# Antibody variants against a STAS domain-containing protein

Our target is a bacterial STAS domain-containing protein.

Target sequence: MLKITSHHDPVRQDRSLLIEGRLAGPWVEELRTYCRRTCDDQLPCTRIDLSGVTFIDMDGKLLLTQLWQQGMELLASGCLTRCLVEDITKGSRTIPEGRHGDGTTCSRRSGLSQ

Starting antibody Fv: VH: QVQLQESGPGLVKPSETLSLTCTVSGFPVSNPAWHWVRQAPGKGLEWLGVIYKAGSTNYNTPFTSRLTISVDTSKNQFSLKLSSVTAADTAVYYCARSGIWPITHWGQGTLVTVSS VL: EIVLTQSPDFQSVTPKEKVTITCRASQSVSEDLHWYQQKPDQSPKLLIKHADILESGIPSRFSGSGSGTDFTLTINSLEAEDAATYYCQQSYSSIDTFGQGTKLEIK

In silico complex, binder last:
Amino acid sequence: MLKITSHHDPVRQDRSLLIEGRLAGPWVEELRTYCRRTCDDQLPCTRIDLSGVTFIDMDGKLLLTQLWQQGMELLASGCLTRCLVEDITKGSRTIPEGRHGDGTTCSRRSGLSQ
Amino acid sequence: QVQLQESGPGLVKPSETLSLTCTVSGFPVSNPAWHWVRQAPGKGLEWLGVIYKAGSTNYNTPFTSRLTISVDTSKNQFSLKLSSVTAADTAVYYCARSGIWPITHWGQGTLVTVSS
Amino acid sequence: EIVLTQSPDFQSVTPKEKVTITCRASQSVSEDLHWYQQKPDQSPKLLIKHADILESGIPSRFSGSGSGTDFTLTINSLEAEDAATYYCQQSYSSIDTFGQGTKLEIK
């Protein structure tokens, strides 16, 4: 189950997305569809907050990578999601499992699919 | 308001390298994605490739050995290099931008003729 | 590579008539199929994104439909200014592709 919430910032004239739960299986396509319908040039989605995400499969990681590559900021506050964000933002190339570029140790746990 | 303008030589000799620059105005080039698309005279659109935020690229299969796309953030530009050109590379070249979505902004296009 | 095949290649049409252009993908592109208009000596212009979403500023006589492999661009009540070449494009794959184009002329 994935919950998606958008927040309009009238000062910045943009949206941020908050996602909570499992970004896996059919819920990856649900997020993609949500972005297609909700984000536009007049009120762009500029940030996605991952702090509520409990599990991500490979398709979910690929979608987040695509969103980040195309300009979306990825926000994270927990160890799991910070490790994911580091893998995505520093690992356009492959990063060995269990390591992060700056030596920060945030173990990949059962909540993250390979 | 995003504006894109191609620049570079209009004539290139066979076997040499075609080099084009796209100058981006009203938007930072550090915010991807940036595309090159070409159109041979009287023909359809042909997608060449794209460069993303971390410098990663995807090139159309026939061009993987000849094409380089790069970004210069200090000049707010991105560029195309196509090596070993032939007459078949004569085309109008467009630079373009996409956000999360399809290409929404196009340059005016520049004709490059490959001829001896 | 995902091949997009448009039909027809060319059509001569009378103003006010309904025009239908199709795009068939060699494999599913989900809803990531987009339509562009290109007038002579101009850059392409986005008309329809994600199969059926009208781009801001595009007249409502343009519409799109389809998902997967079969897509349609419709112009209800063609106007003289709609004479142009139309392209479909998919962004589902890591390598984008365009259809071969459909040229519309006014009788």
């Amino acid at each position: 189950m994935l919950k998606i919430t958008s927040h309009h910032d009238p000062v910045r004239q943009d949206r941020s997305l908050l996602i909570e739960g499992r970004l896996a299986g059919p819920w990856v396509e649900e997020l993609r569809t949500y972005c297609r319908r909700t984000c536009d040039d007049q009120l762009p989605c500029t940030r996605i907050d991952l702090s509520g995400v409990t599990f991500i499969d490979m398709d979910g990681k690929l979608l987040l990578t695509q969103l980040w590559q195309q300009g979306m900021e990825l926000l994270a506050s927990g160890c799991l999601t910070r490790c994911l964000v580091e893998d995505i933002t520093k690992g356009s190339r492959t990063i060995p499992e269990g390591r992060h570029g700056d030596g920060t140790t945030c173990s990949r746990r059962s909540g993250l699919s390979q | 308001q995003v504006q894109l303008q191609e620049s570079g030589p209009g004539l290139v000799k066979p076997s040499e390298t075609l080099s084009l620059t796209c100058t981006v105005s009203g938007f930072p080039v550090s915010n991807p994605a940036w595309h090159w698309v070409r159109q041979a005279p009287g023909k359809g659109l042909e997608w060449l490739g794209v460069i993303y935020k971390a410098g990663s690229t995807n090139y159309n299969t026939p061009f993987t050995s000849r094409l380089t796309i790069s970004v210069d953030t200090s000049k707010n530009q991105f560029s195309l290099k196509l090596s070993s050109v032939t007459a078949a590379d004569t085309a109008v070249y467009y630079c373009a931008r996409s956000g999360i979505w399809p290409i929404t902004h196009w340059g005016q296009g520049t004709l490059v003729t490959v001829s001896s | 590579e995902i091949v997009l095949t448009q039909s027809p290649d060319f059509q001569s049409v009378t103003p006010k008539e309904k025009v239908t252009i199709t795009c068939r993908a060699s494999q599913s592109v989900s809803e990531d199929l987009h339509w562009y208009q290109q007038k002579p000596d101009q850059s392409p212009k986005l008309l329809i994104k994600h199969a059926d979403i009208l781009e801001s500023g595009i007249p409502s006589r343009f519409s799109g439909s389809g998902s997967g492999t079969d897509f349609t661009l419709t112009i209800n009540s063609l106007e003289a200014e709609d004479a142009a070449t139309y392209y479909c494009q998919q962004s589902y794959s890591s390598i984008d592709t365009f259809g071969q184009g459909t040229k519309l002329e006014i009788k």

Every structure and every effect on binding described here is computed, not measured.

## The light chain beside the arginines

We begin with I to V at position L:53, and predicted affinity stays about the same. (H: and L: mark the antibody's heavy and light chains, target residues have no prefix, and numbering is sequential along each chain.) In CDR-L2, L:I53 only grazes R36 and R37, neighbors on a target helix, and the shorter valine makes no lasting contact. There seems to be little here to lose. The starting design remains our reference, the best design so far, on which each mutant is built and against which it is judged.

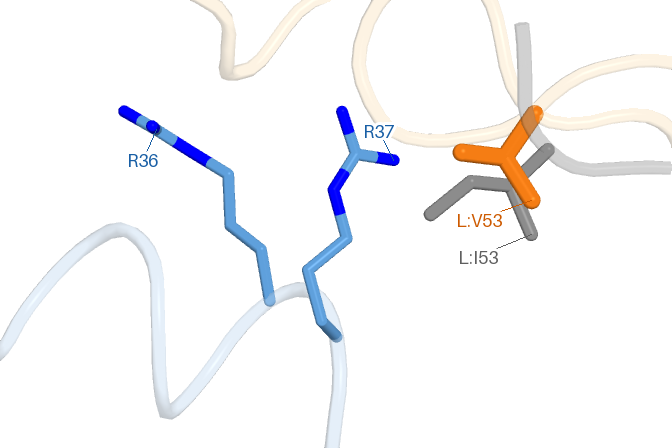
I to V at position L:53 beside R36 and R37, with the old side chain in gray, the new one in orange and target residues in blue. Here and below, any dashes link polar atoms that lie close in one sampled model; a bond that most other predictions lack is treated as absent in the text.

## The heavy chain near D41 and Q70

Now take G to Q at position H:99, in CDR-H3. The result is a large predicted gain. Glycine has no side chain and only brushes Q70, whereas glutamine reaches out to lie against D41. Nearby, H:W101 picks up contacts with R32, L63 and L67. The glutamine may therefore both fill a gap and help the loop settle its tryptophan against hydrophobic surface. This mutant becomes the reference.

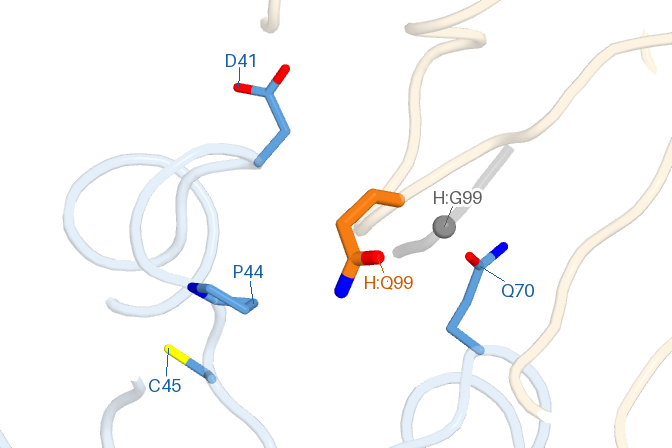
G to Q at position H:99, with target residues D41, P44, C45 and Q70.

The next mutant pairs A to L at position H:33 with T to R at position H:104, and it is expected to be a much weaker binder. Locally, both substitutions look attractive. The leucine in CDR-H1 rests on Q70, which alanine hardly reaches, and the arginine in CDR-H3 keeps threonine's contact with D41 while adding salt bridges to D40 and D41. But H:P32 loses its packing against Q70 and G71, and H:W101 comes off L67. The larger side chains may displace their neighbors, though we cannot say which is responsible. We keep neither.

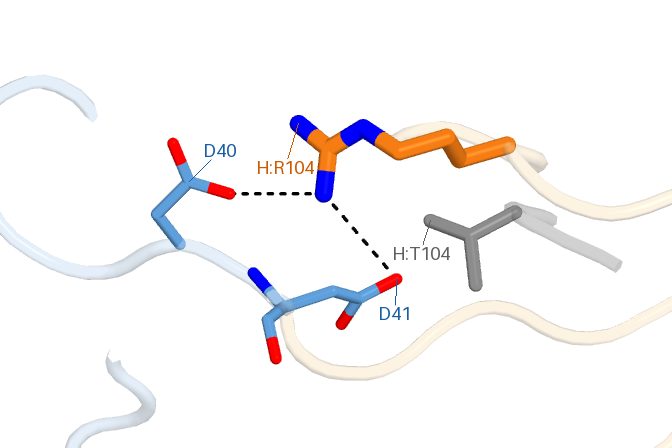
T to R at position H:104, with target residues D40 and D41.

## CDR-L1 opposite R36

What about D to K at position L:32? It is predicted to impair binding severely. The aspartate forms a salt bridge with R36, and lysine reverses its charge, so repulsion is a plausible cause. The mutant cannot be placed on the target with confidence, however, so we have no new contacts to examine. The aspartate stays.

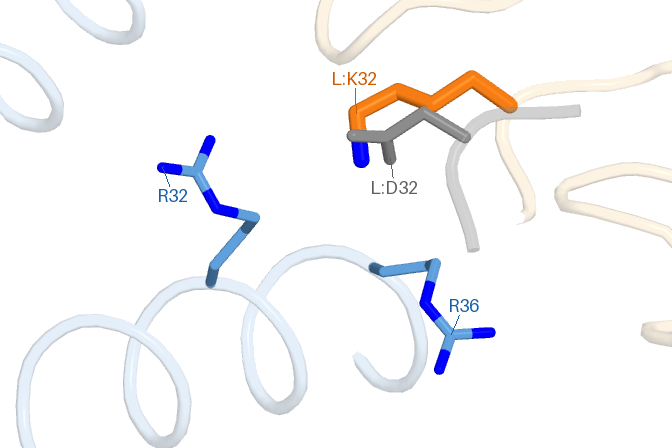
D to K at position L:32, with target residues R32 and R36.

## The heavy chain along W68 to G71

In CDR-H2, Y to L at position H:52 outperforms the reference in silico. Both side chains sit against Q69, so that contact does not require an aromatic ring. Elsewhere, H:A54 eases away from W68, and L:S30 loses a hydrogen bond to E29. The smaller leucine may fit more comfortably, but the contacts do not really explain the gain. We carry H:L52 forward.

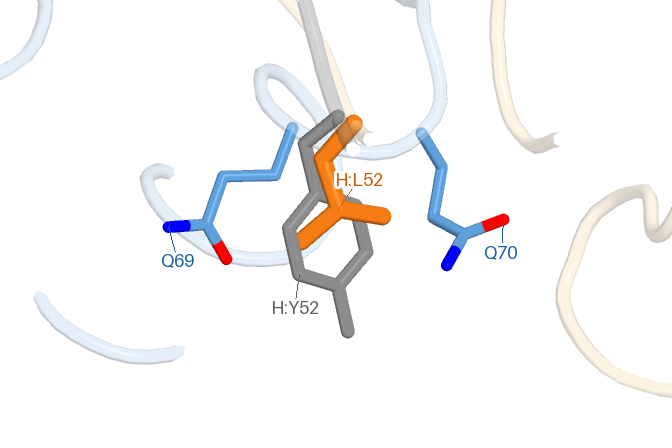
Y to L at position H:52, with target residues Q69 and Q70.

Next come P to G at position H:32 and Q to G at position H:99 together, and predicted affinity is far lower. Proline lies against Q70 and G71, while its replacement only skims Q69, Q70 and G71. H:Q99, in light contact with D41, P44 and Q70 in this reference, gives way to a glycine that just reaches Q70. H:A54 also returns to W68. Since this mutant undoes the earlier glutamine substitution, we may suspect position H:99, although the pair does not isolate it. The reference stands.

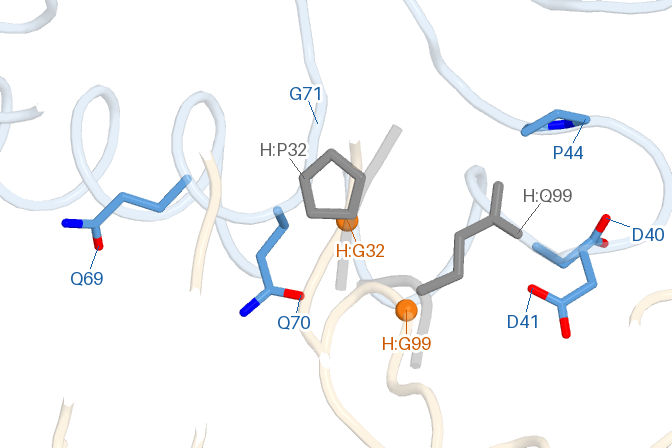
P to G at position H:32 and Q to G at position H:99, with target residues D40, D41, P44, Q69, Q70 and G71.

Now combine P to G at position H:32 with A to G at position H:54. This mutant is expected to be a stronger binder. Again the proline's packing disappears, leaving a faint contact with Q69, and position H:54 only grazes W68 before and after. The new contacts appear in CDR-H3, where H:I100 settles against Q70 and makes a backbone hydrogen bond to it. Perhaps trimming the neighboring loops, or making them more flexible, lets CDR-H3 seat better. We cannot divide the credit, and both glycines enter the reference.

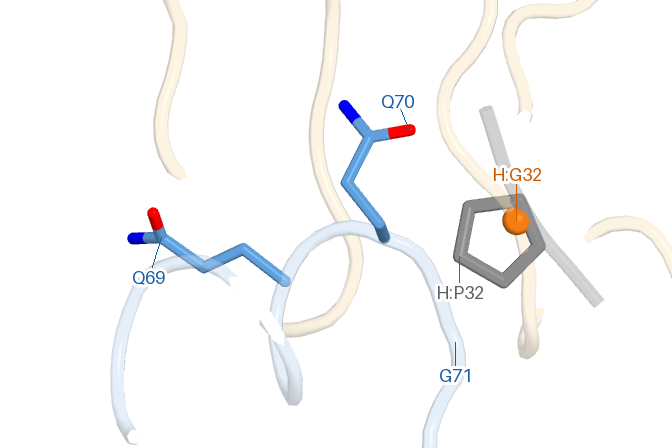
P to G at position H:32, with target residues Q69, Q70 and G71.

## Polar contacts with R36, Q70 and D41

Back on the light chain, D to E at position L:32 gives a predicted loss. Glutamate preserves the salt bridge with R36, yet across the interface H:T104 loses contact with D41. One reading is that accommodating the extra methylene shifts the antibody, so length matters as well as charge. We retain aspartate.

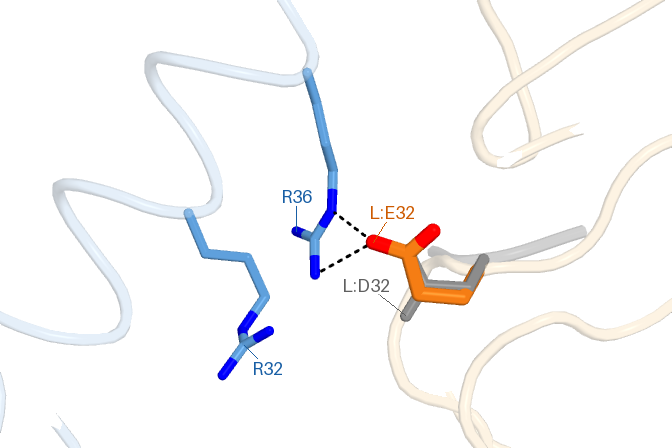
D to E at position L:32, with target residues R32 and R36.

With S to N at position H:98, the antibody underperforms in silico. Serine and asparagine both hydrogen bond to Q70, and the mutant adds a contact between H:N31 and G71. However, H:I100 loses its packing against L67 and Q70, along with its backbone hydrogen bond. The bulkier amide appears to keep its own bond at a neighbor's expense, so serine stays.

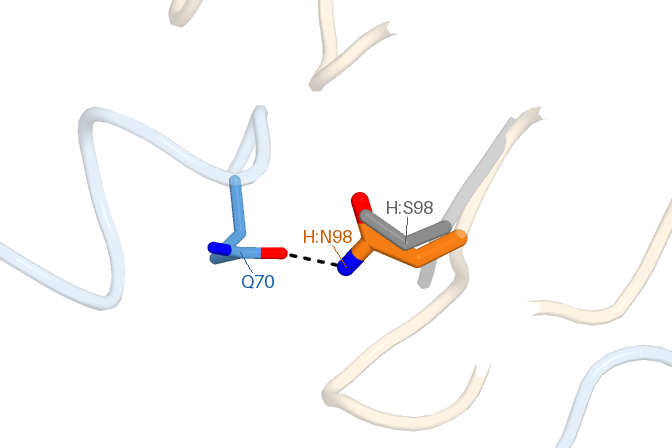
S to N at position H:98, with target residue Q70.

Further along CDR-H3, T to Y at position H:104 leaves predicted binding essentially unchanged. Tyrosine rests on D41 as threonine does. H:H105 gains a hydrogen bond to D41, and H:N31 meets G71. In exchange, we lose the hydrogen bond from H:S98 to Q70, the contact of H:Q99 with D41, and the salt bridge from framework residue L:K49 to D40. These changes may roughly cancel, and the reference keeps threonine.

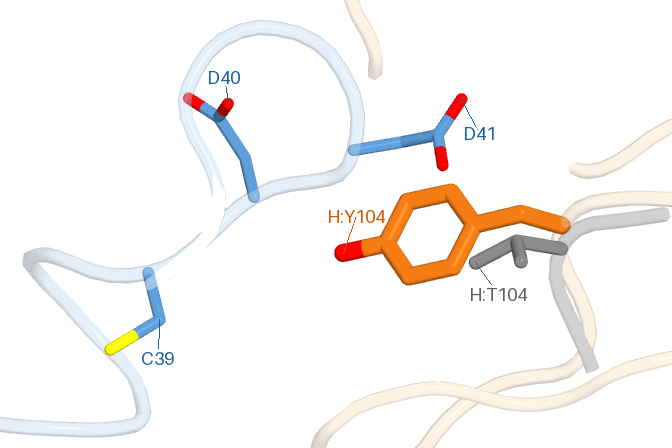
T to Y at position H:104, with target residues C39, D40 and D41.

## CDR-L2 opposite R36

Consider H to E at position L:50. Here we get a large predicted loss. Glutamate lies against R36, as histidine does, and even adds a salt bridge, while L:I53 also gains contact with that arginine. Meanwhile H:Q99 leaves D41 and L:K49 loses its bridge to D40. L:E55 is no longer close to the like charge of D40, but any relief seems insufficient. The new attraction may draw the antibody toward R36 and away from the acidic loop. We keep histidine.

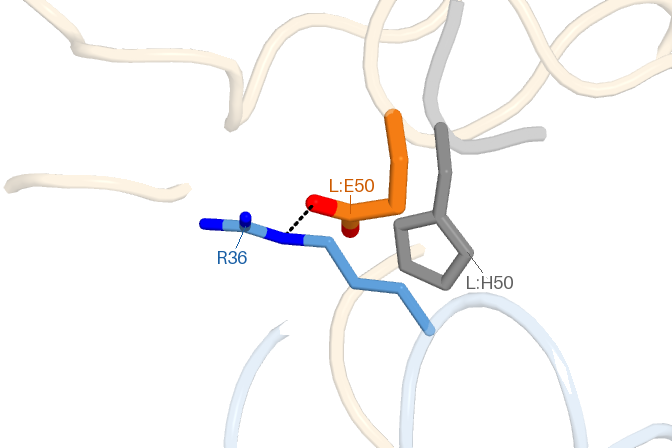
H to E at position L:50, with target residue R36.

## CDR-H2 beside W68

The substitution G to I at position H:54 is predicted to impair binding greatly. Isoleucine presses against W68, which glycine scarcely touches. A hydrophobic side chain on a tryptophan sounds appealing, but H:Q99 loses its packing with D41, H:I100 its packing with Q70, and L:K49 its salt bridge with D40. Bulk here probably props the antibody away from those partners. Glycine remains.

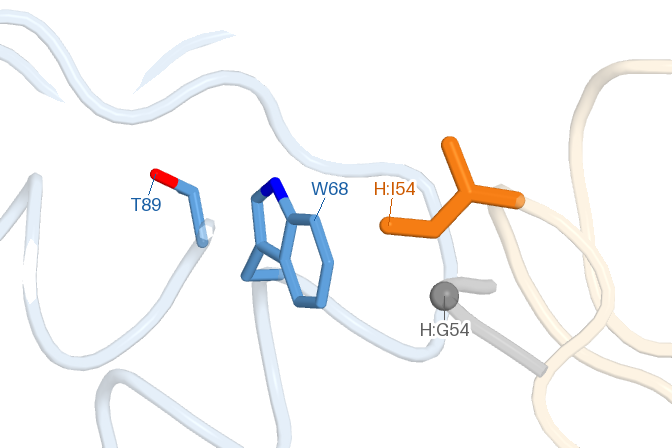
G to I at position H:54, with target residues W68 and T89.

Next door, K to R at position H:53 performs on a par with the reference in silico. Both residues lie along W68 and Q69 and form a backbone-to-backbone hydrogen bond with Q69. Arginine adds a hydrogen bond to the W68 backbone and a salt bridge with E73. Such polar contacts may only repay the cost of shedding water and ordering a long side chain. We stay with lysine.

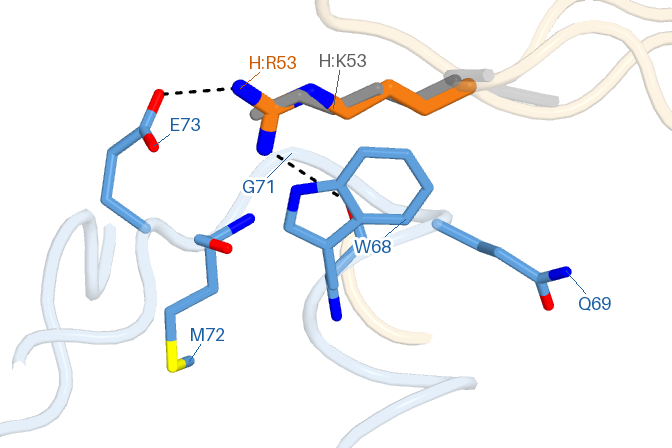
K to R at position H:53, with target residues W68, Q69, G71, M72 and E73.

## The acidic pair in CDR-L1

For D to Q at position L:32, predicted affinity is much lower. The neutral glutamine gives up the salt bridge with R36 and merely brushes the target's R32. Taken with lysine and glutamate, this suggests that the position needs both a negative charge and aspartate's short reach. The reference is unchanged.

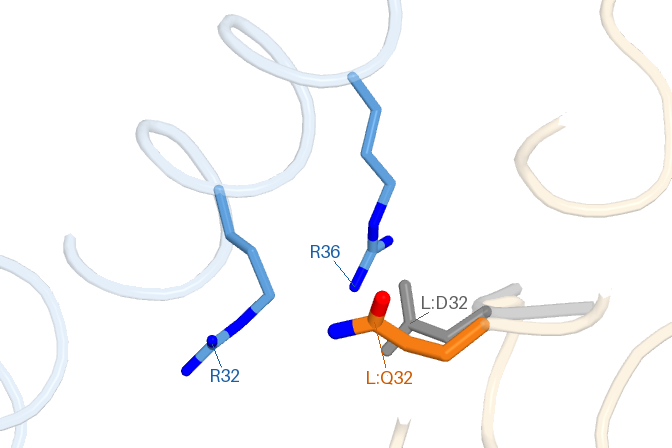
D to Q at position L:32, with target residues R32 and R36.

Beside it, E to A at position L:31 makes no appreciable difference to predicted binding. This substitution also removes a salt bridge with R36, but alanine still rests against the arginine, and L:S30 gains a hydrogen bond to it, which may compensate. Two adjacent acids can thus share a partner and differ greatly in apparent importance. The reference keeps glutamate.

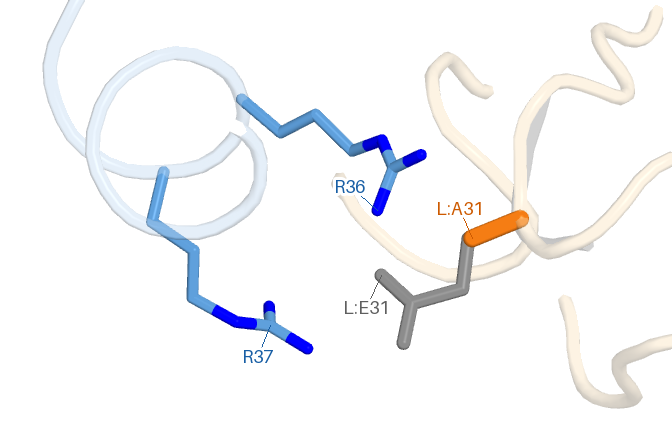
E to A at position L:31, with target residues R36 and R37.

## The whole interface

The best design overall carries four heavy-chain substitutions: P to G at position H:32, Y to L at position H:52, A to G at position H:54 and G to Q at position H:99. It is expected to be a far stronger binder than the starting antibody.

Its sequence: VH: QVQLQESGPGLVKPSETLSLTCTVSGFPVSNGAWHWVRQAPGKGLEWLGVILKGGSTNYNTPFTSRLTISVDTSKNQFSLKLSSVTAADTAVYYCARSQIWPITHWGQGTLVTVSS VL: EIVLTQSPDFQSVTPKEKVTITCRASQSVSEDLHWYQQKPDQSPKLLIKHADILESGIPSRFSGSGSGTDFTLTINSLEAEDAATYYCQQSYSSIDTFGQGTKLEIK

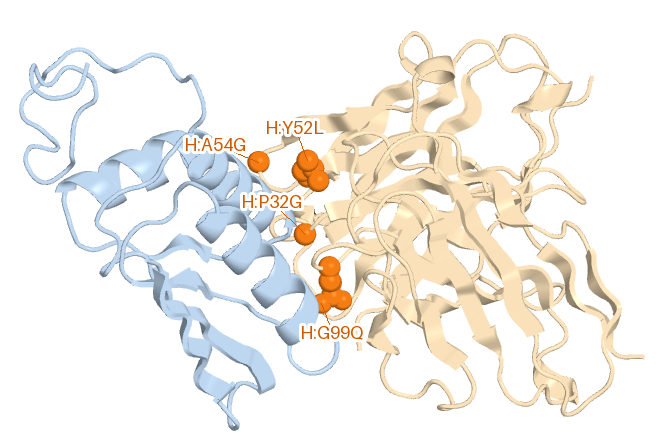
The whole final complex, with the target in pale blue, the antibody in pale orange and the side chains that differ from the start as orange spheres.

So what does this target want from a binder? Along L63 to Q70, the predictions favor a design with hydrophobic H:I100 and H:W101 against the helix, although neither is varied here. Around them, they favor compact residues: serine at H:98 to hydrogen bond with Q70, leucine over tyrosine at H:52, and glycines, taken together, at H:32 and H:54. Either lysine or arginine serves at H:53.

At the acidic loop, the predictions favor glutamine at H:99 against D41, with L:K49 bridging to D40. Opposite the arginines, they call for aspartate at L:32 and prefer histidine to glutamate at L:50, while L:D52 pairs with R37. Positions L:31 and L:53 tolerate smaller side chains.

They argue against changing the charge or length of L:D32, adding bulk at H:54 or H:98, and enlarging H:33 and H:104 together. Above all, they favor preserving the fit of the whole interface, because several mutants that gain a salt bridge or hydrophobic contact lose others elsewhere and end up with much lower predicted affinity.